# Nanobody design against a Geovibrionaceae XRE-family antidote protein

Target, a plasmid maintenance system antidote protein (possibly a single domain): MFDRSKITRELSHPGEILKDIYIADTPGLTQQKLAYALGVSFRTINQICNKHRGVTPEVAVRLAKYFNTSPELWLNLQMSYDLQKAERTVDVSNIKPMAV

Starting nanobody (VHH), 123 residues: QVQLQESGGGLVQPGGSLRLSCAASGDFDSYFRFGWYRQAPGHQRELVAVKIENLPPRYTESVKGRFTISRDNARKMVYLQMNSLKPEDTAVYYCNAYVYRRVGGLLAIYPYWGQGTQVTVSS

## The site

On the target, the site combined helical residues, including Ile17, Ile21, Tyr22, Asp25, Phe67, Leu73, Leu77 and Ser80, with loop residues such as Arg4, Ile7, Arg9, Leu11, Pro27 and Asn68. The starting nanobody's CDR1 and CDR2 met the region around target Ile21 and Asp25, while CDR3 reached the N-terminal loop and the helix carrying Ser80.

Nothing here was measured: the structures were predicted, and every binding outcome was inferred from them. A script chose each trial's mutations and applied them to the template, the best design up to that point. Numbering is sequential along each chain, and residues belong to the nanobody unless labelled as the target's.

## CDR1 and CDR3 hydrophobic contacts

In trial 1, the p.Phe32Leu + p.Ile109Val variant was predicted to bind better than the starting design. Leu32 kept the contact with target Ile21. Val109 still lay against target Ile17 and Leu77, while its backbone hydrogen bond moved from target Arg9 to Ser12. Smaller nonpolar side chains may have fitted this surface more comfortably, although neither mutation was tested alone. This variant became the template.

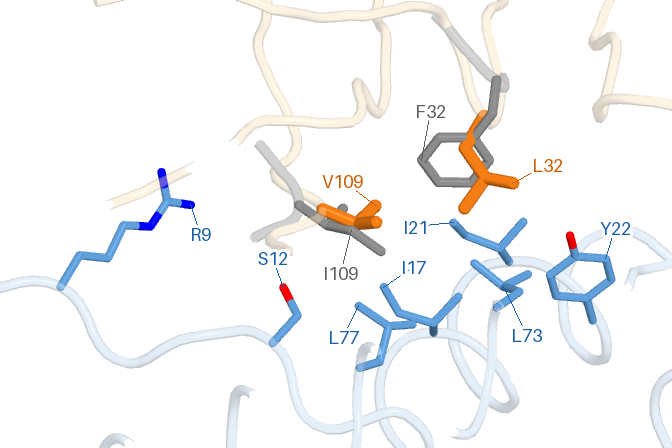
Close-up of p.Phe32Leu + p.Ile109Val, with old side chains in gray, new ones in orange and target residues, including Ile17, Ile21 and Leu77, in blue. Only one of the repeated predictions is pictured each time, with dashes for its possible hydrogen bonds; the text goes by what most predictions agree on, which may be fewer bonds.

In trial 2, p.Tyr98Arg + p.Val103Asp + p.Leu106Asp + p.Leu107Val was a large loss for predicted binding. Arg98 still reached target Ile21, but Asp103 left Ile7, Asp106 gave up target Arg4 and Ser80, and Val107 lost its backbone hydrogen bond to that serine. Carboxylates are costly to strip of water and probably suited these formerly hydrophobic positions poorly.

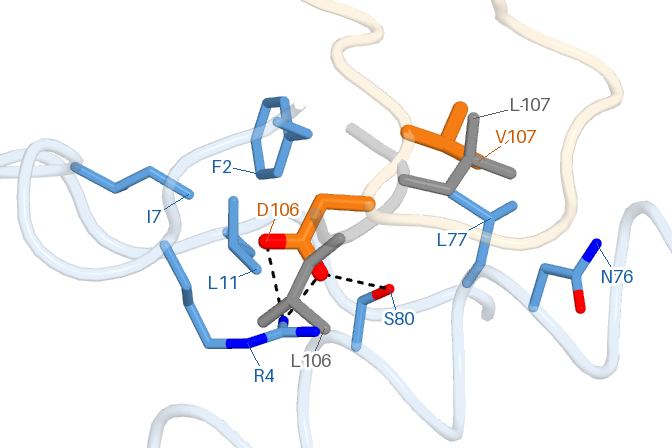
p.Leu106Asp + p.Leu107Val with target Arg4, Leu11, Leu77 and Ser80.

Trial 3's substitution set, p.Val103Leu + p.Val109Gln, was predicted to underperform the template by a wide margin. Leu103 lost target Ile7 and only grazed Phe2. Gln109 lost target Ile17, Leu77 and the hydrogen bond to Ser12. A polar amide was plausibly a poor substitute on that nonpolar patch.

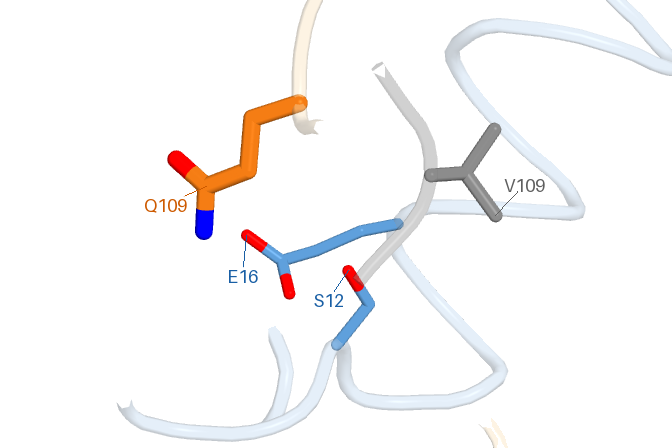
p.Val109Gln near target Ser12 and Glu16, with the old binder superposed on the new pose.

## The Asp25 region and CDR3 aromatics

In trial 4, the p.Arg33Leu + p.Ile52Val + p.Asn54His + p.Tyr110Gln variant was modelled as a far worse binder than the template. The nanobody docked differently. Leu33 could not form the salt bridge to target Asp25, and Val52 moved from target Ile21, Tyr22 and Asp25 to Leu73. The contacts at positions 54 and 110 largely vanished. Removing the charge pair may have helped dislodge the pose.

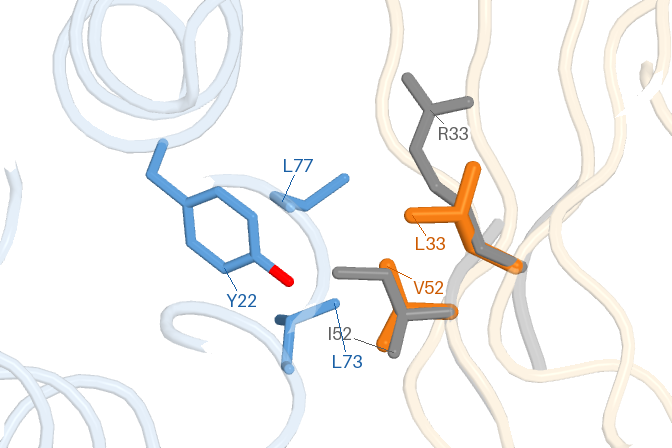
p.Arg33Leu + p.Ile52Val near target Tyr22, Leu73 and Leu77, with the old binder overlaid on the new pose.

In trial 5, p.Asn54Val + p.Tyr100Asp + p.Leu106His + p.Tyr112Trp was a heavy loss for computed binding. No reliable docking emerged, so the new contacts were unknown. In the template, Tyr100 had rested on target Leu73, and Leu106 on target Arg4, Leu11 and Ser80. Making both positions more polar was one possible cause.

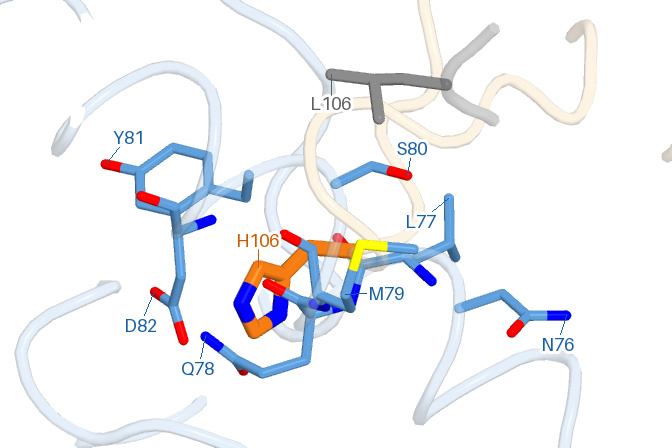
p.Leu106His near target Leu77, Met79 and Ser80, with the variant placed in the template's pose.

Trial 6's set, p.Tyr98Phe + p.Tyr100Arg + p.Leu106Tyr + p.Tyr110Arg, was expected to fall far short of the template. Its placement was also too uncertain to read. Arg110 replaced a tyrosine that had leaned on target Arg9, and Arg100 put a charge where target Leu73 had been covered. Either might have been unfavorable.

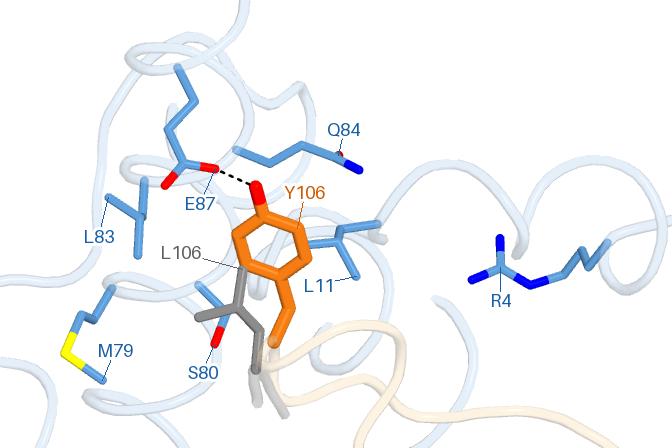
p.Leu106Tyr with target Arg4, Leu11, Ser80 and Leu83.

## Around target Ile21 and Leu77

In trial 7, the p.Leu107Val + p.Val109Leu variant was a much poorer predicted binder than the template. Val107 preserved the contacts with target Asn76, Leu77 and Ser80. Leu109 kept target Ile17 but lost Leu77, and Leu32 slipped off target Ile21. Shape may have mattered as much as hydrophobicity, although these shifts did not fully explain so large a drop.

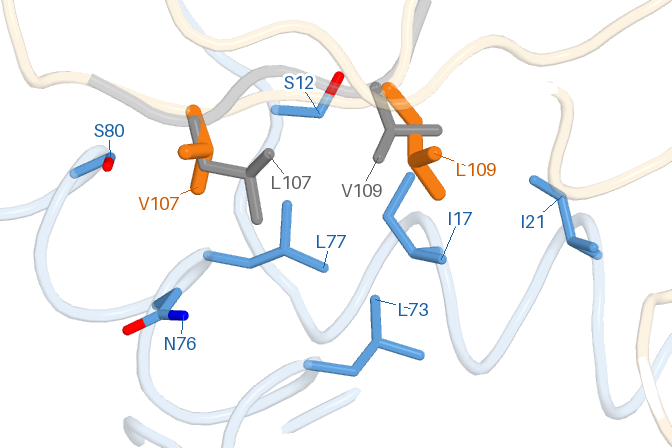
p.Leu107Val + p.Val109Leu with target Ile17, Asn76, Leu77 and Ser80.

In trial 8, p.Leu32Arg alone was a severe loss for predicted binding. The complex could no longer be modelled with confidence. Leu32 had sat against target Ile21, so the likely problem was a long, charged side chain in a hydrophobic setting.

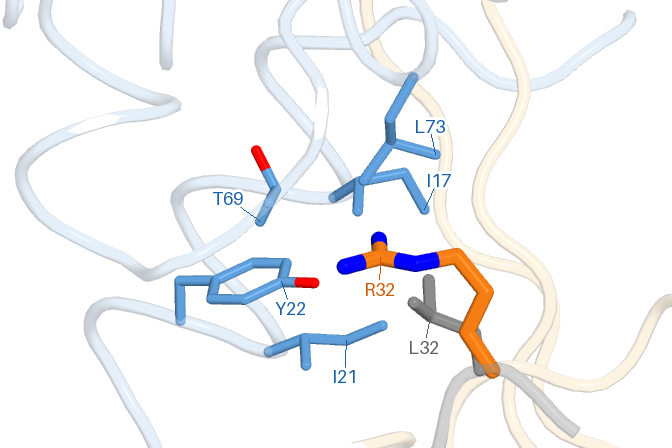
p.Leu32Arg near target Ile17, Ile21, Tyr22 and Leu73, with the variant placed in the template's pose.

Trial 9's pair, p.Val50Tyr + p.Leu107Trp, was predicted to roughly match the template, which was retained. Tyr50 added a hydrogen bond to the backbone of target Asp25, while Arg58 lost its own. Trp107 kept target Asn76 and the backbone bond to Ser80 but released Leu77. Both positions apparently had room for an aromatic ring, with gains and losses perhaps cancelling.

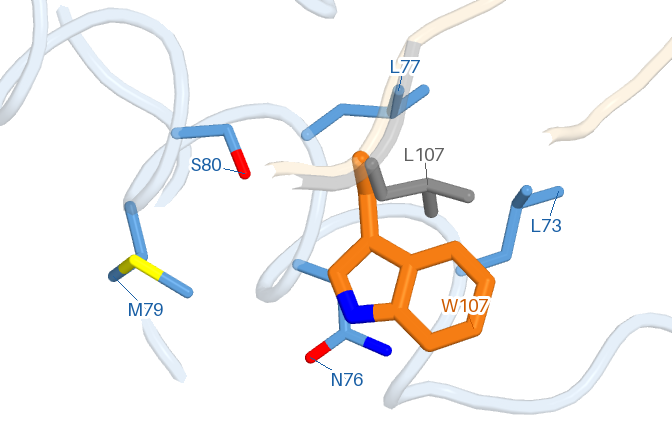
p.Leu107Trp with target Asn76, Leu77 and Ser80.

In trial 10, the p.Val99Ile variant was computed to be about as good a binder as the template. Neither side chain made lasting contact with the target, which probably explained why the extra carbon mattered little. Leu106 gained a contact with target Met79, but the mutation was not carried forward.

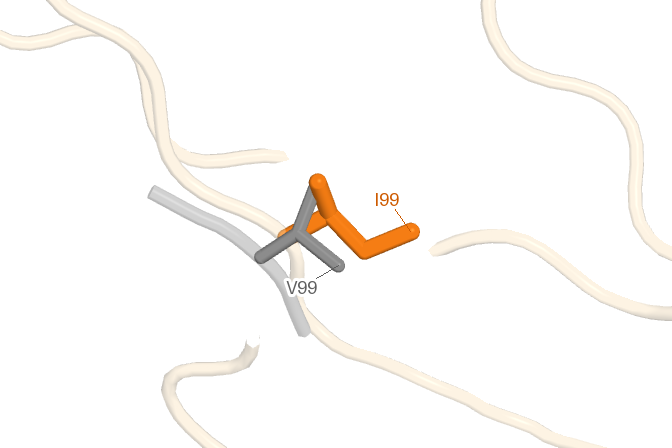
p.Val99Ile, with no target residue close enough to draw.

## Near target Arg9, Asn68 and Leu73

In trial 11, p.Arg58Thr + p.Arg101Phe + p.Tyr110Gly + p.Pro111Lys was a gain for predicted binding. Thr58 stayed on target Pro27 but dropped the hydrogen bond to the Asp25 backbone. Phe101 settled against target Arg9, which Arg101 had not engaged, while Gly110 largely withdrew from it and Lys111 made no steady contact. An aromatic face suits an arginine better than another positive charge, though the credit could not be assigned to one mutation. The whole set entered the template.

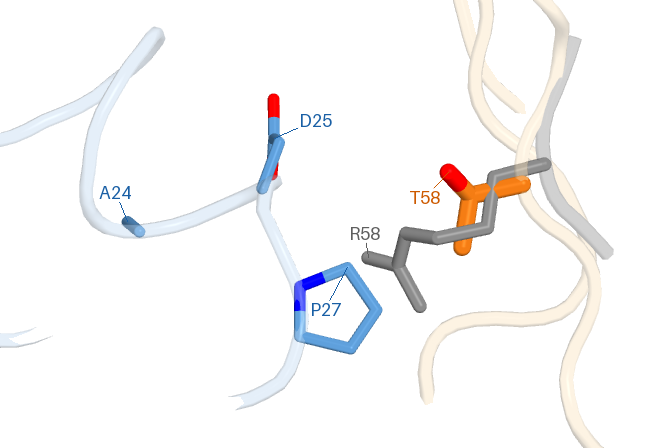
p.Arg58Thr with target Ala24, Asp25 and Pro27.

Trial 12's set, p.Asn54Gly + p.Ala108Gly, was modelled as about level with the template and was not adopted. The hydrogen bond from position 54 to target Asn68 used the nanobody's backbone, so glycine could still make it. Position 108 only brushed target Leu11, before and after. Neither side chain seemed essential.

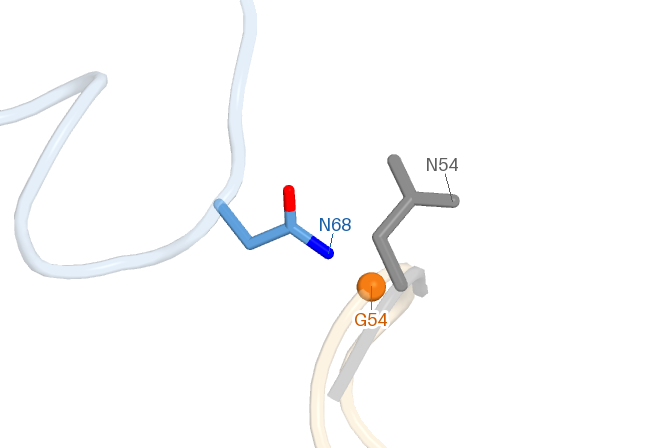
p.Asn54Gly beside target Asn68.

In trial 13, the p.Asn54Gly + p.Phe101Ile variant was predicted to bind worse than the template. Gly54 again held the bond to target Asn68, but Ile101 scarcely reached target Arg9. Because Gly54 had been tolerated in trial 12, losing the ring at 101 was the likelier cause.

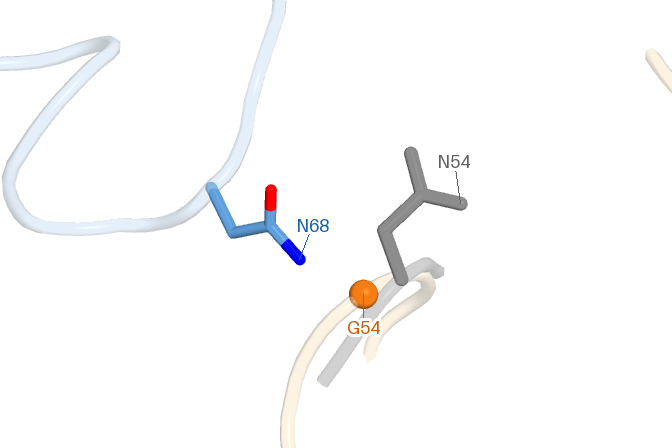
The p.Asn54Gly mutation with target Asn68.

In trial 14, p.Tyr100Thr on its own was a gain for computed binding. Tyr100 had lain against target Leu73, whereas Thr100 made no steady target contact. Leu32 shifted from target Tyr22 to Leu73 while keeping Ile21. Removing the ring may have let Leu32 seat better, whereas the earlier sets with Asp100 or Arg100 had also introduced charge. Thr100 joined the template.

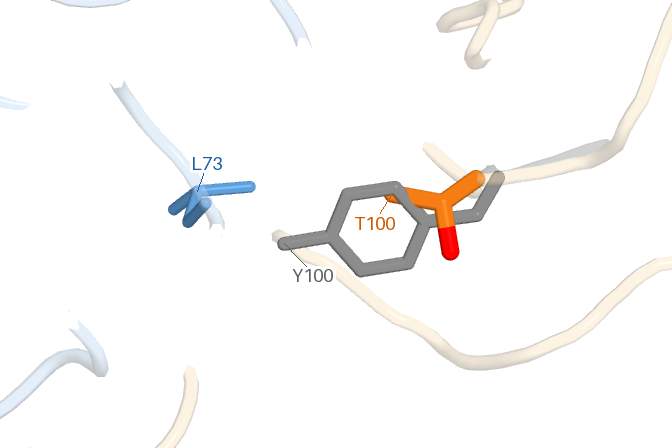
p.Tyr100Thr beside target Leu73.

## The CDR3 tip and position 52

Trial 15's set, p.Phe101Ile + p.Val103Tyr + p.Val109Ile + p.Gly110Gln, was predicted to underperform the template. Ile101 lost target Arg9, which Gln110 now touched. Tyr103 kept target Ile7, and Ile109 added target Leu77, but Leu32 left target Ile21. The new contacts apparently did not make up for those lost.

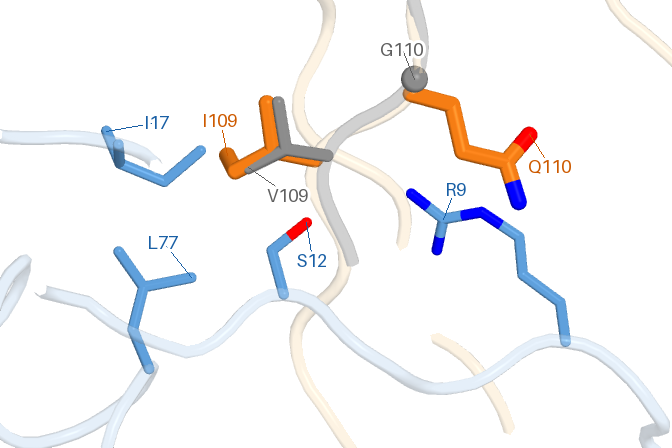
p.Val109Ile + p.Gly110Gln with target Arg9, Ile17 and Leu77.

In trial 16, the p.Gly105Phe + p.Gly110Lys variant was a weaker predicted binder than the template. Phe105 found target Met79, but Lys110 brought a positive charge close to target Arg9. Leu32, Phe101 and Val103 lost target Ile21, Arg9 and Ile7, respectively. Repulsion or reduced loop flexibility could have been responsible.

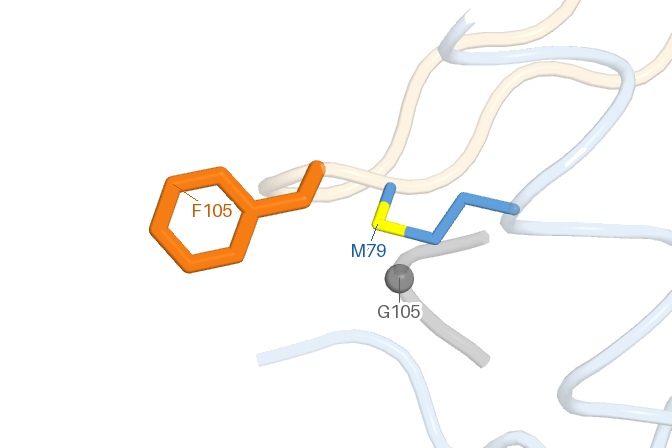
p.Gly105Phe near target Met79, with the old binder superposed on the new pose.

In trial 17, p.Ile52Leu + p.Val109Pro was a large loss for modelled binding. Leu52 retained target Ile21, Tyr22 and Asp25, and Pro109 kept target Ile17 while adding Leu77. The losses lay elsewhere, as Leu32, Leu55 and Phe101 parted from target Ile21, Tyr22 and Arg9, respectively. Proline's rigid backbone or leucine's different branching may have displaced these residues.

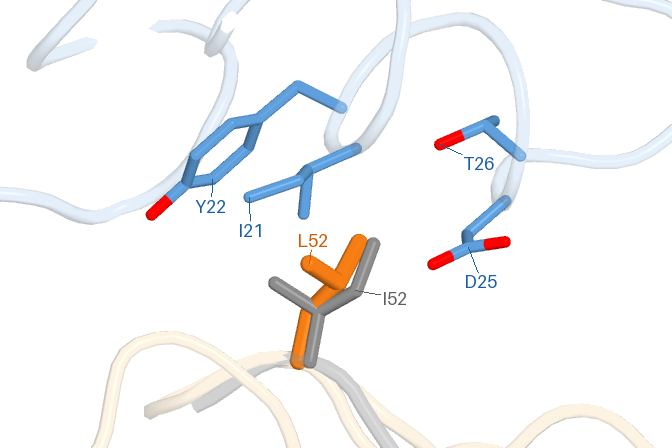
p.Ile52Leu with target Ile21, Tyr22, Asp25 and Thr26.

Trial 18's pair, p.Ile52Thr + p.Phe101Ile, was expected to trail the template. Thr52 kept its neighbors and added a hydrogen bond to target Asp25, but the CDR2 contacts with target Pro27, Phe67 and Asn68 disappeared. Ile101 again only skimmed target Arg9, so the threonine's own effect remained uncertain.

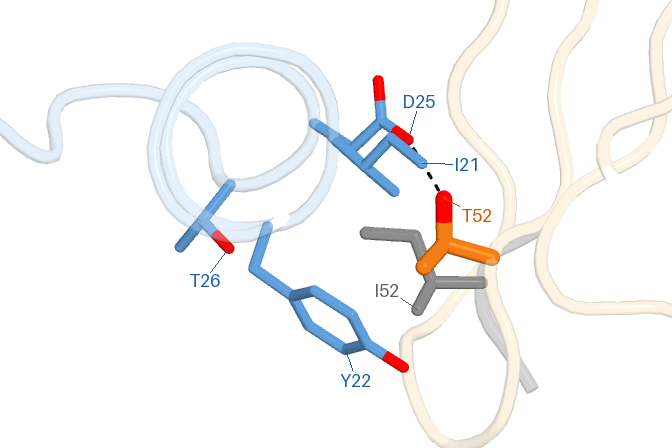
p.Ile52Thr with target Ile21, Tyr22, Asp25 and Thr26.

In trial 19, the p.Leu32Ile + p.Val103Ile + p.Gly104Asn + p.Leu106Tyr variant was predicted to be a worse binder than the template. Ile32 traded target Leu73 for Tyr22, and Ile103 stayed on target Ile7. Asn104 added target Phe2 and Ile7, while Tyr106 spread onto target Leu83 and Gln84 and hydrogen-bonded to Glu87. The broader contact did not explain the decline.

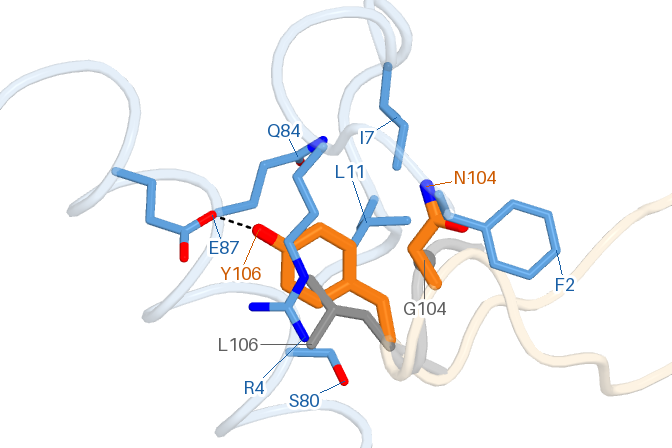
p.Gly104Asn + p.Leu106Tyr with target Phe2, Arg4, Ile7, Gln84 and Glu87.

## The whole interface

The best design came from trial 14 and carried p.Phe32Leu + p.Arg58Thr + p.Tyr100Thr + p.Arg101Phe + p.Ile109Val + p.Tyr110Gly + p.Pro111Lys. It was predicted to bind far better than the starting nanobody, with a confidently modelled interface.

Final sequence: QVQLQESGGGLVQPGGSLRLSCAASGDFDSYLRFGWYRQAPGHQRELVAVKIENLPPTYTESVKGRFTISRDNARKMVYLQMNSLKPEDTAVYYCNAYVTFRVGGLLAVGKYWGQGTQVTVSS

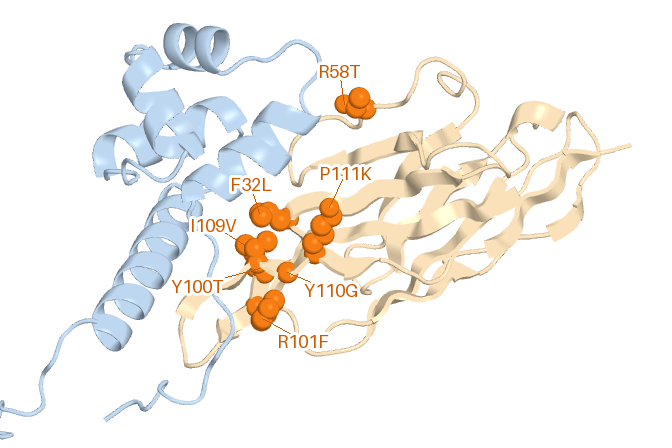
The final complex, with the target in pale blue, the nanobody in pale orange and side chains that differ from the start as orange spheres.

## What the predictions favored

The predictions favored compact hydrophobic side chains on the target's helices: Leu32 against target Ile21 and Leu73, Ile52 against target Ile21 and Tyr22, and Val109 against target Ile17. Tyr98 also covered target Ile21, Leu55 covered target Tyr22 and Phe67, and Arg33 supplied a positive partner for target Asp25. A small, uncharged threonine was preferred to tyrosine at 100.

Along the target's N-terminal loop, they favored aromatic Phe101 on target Arg9 and nonpolar Val103 and Leu106 on target Ile7 and Leu11. Backbone hydrogen bonds tied positions 54, 104 and 107 to target Asn68, Arg4 and Ser80, respectively. Positions 50, 54, 99, 107 and 108 tolerated some change.

The clearest thing to avoid was arginine at 32. Evidence from combined mutations also argued against charge at 100, 103 or 106, a positive residue at 110, isoleucine at 101, and glutamine, leucine or proline at 109. Extra contacts alone did not ensure better predicted binding.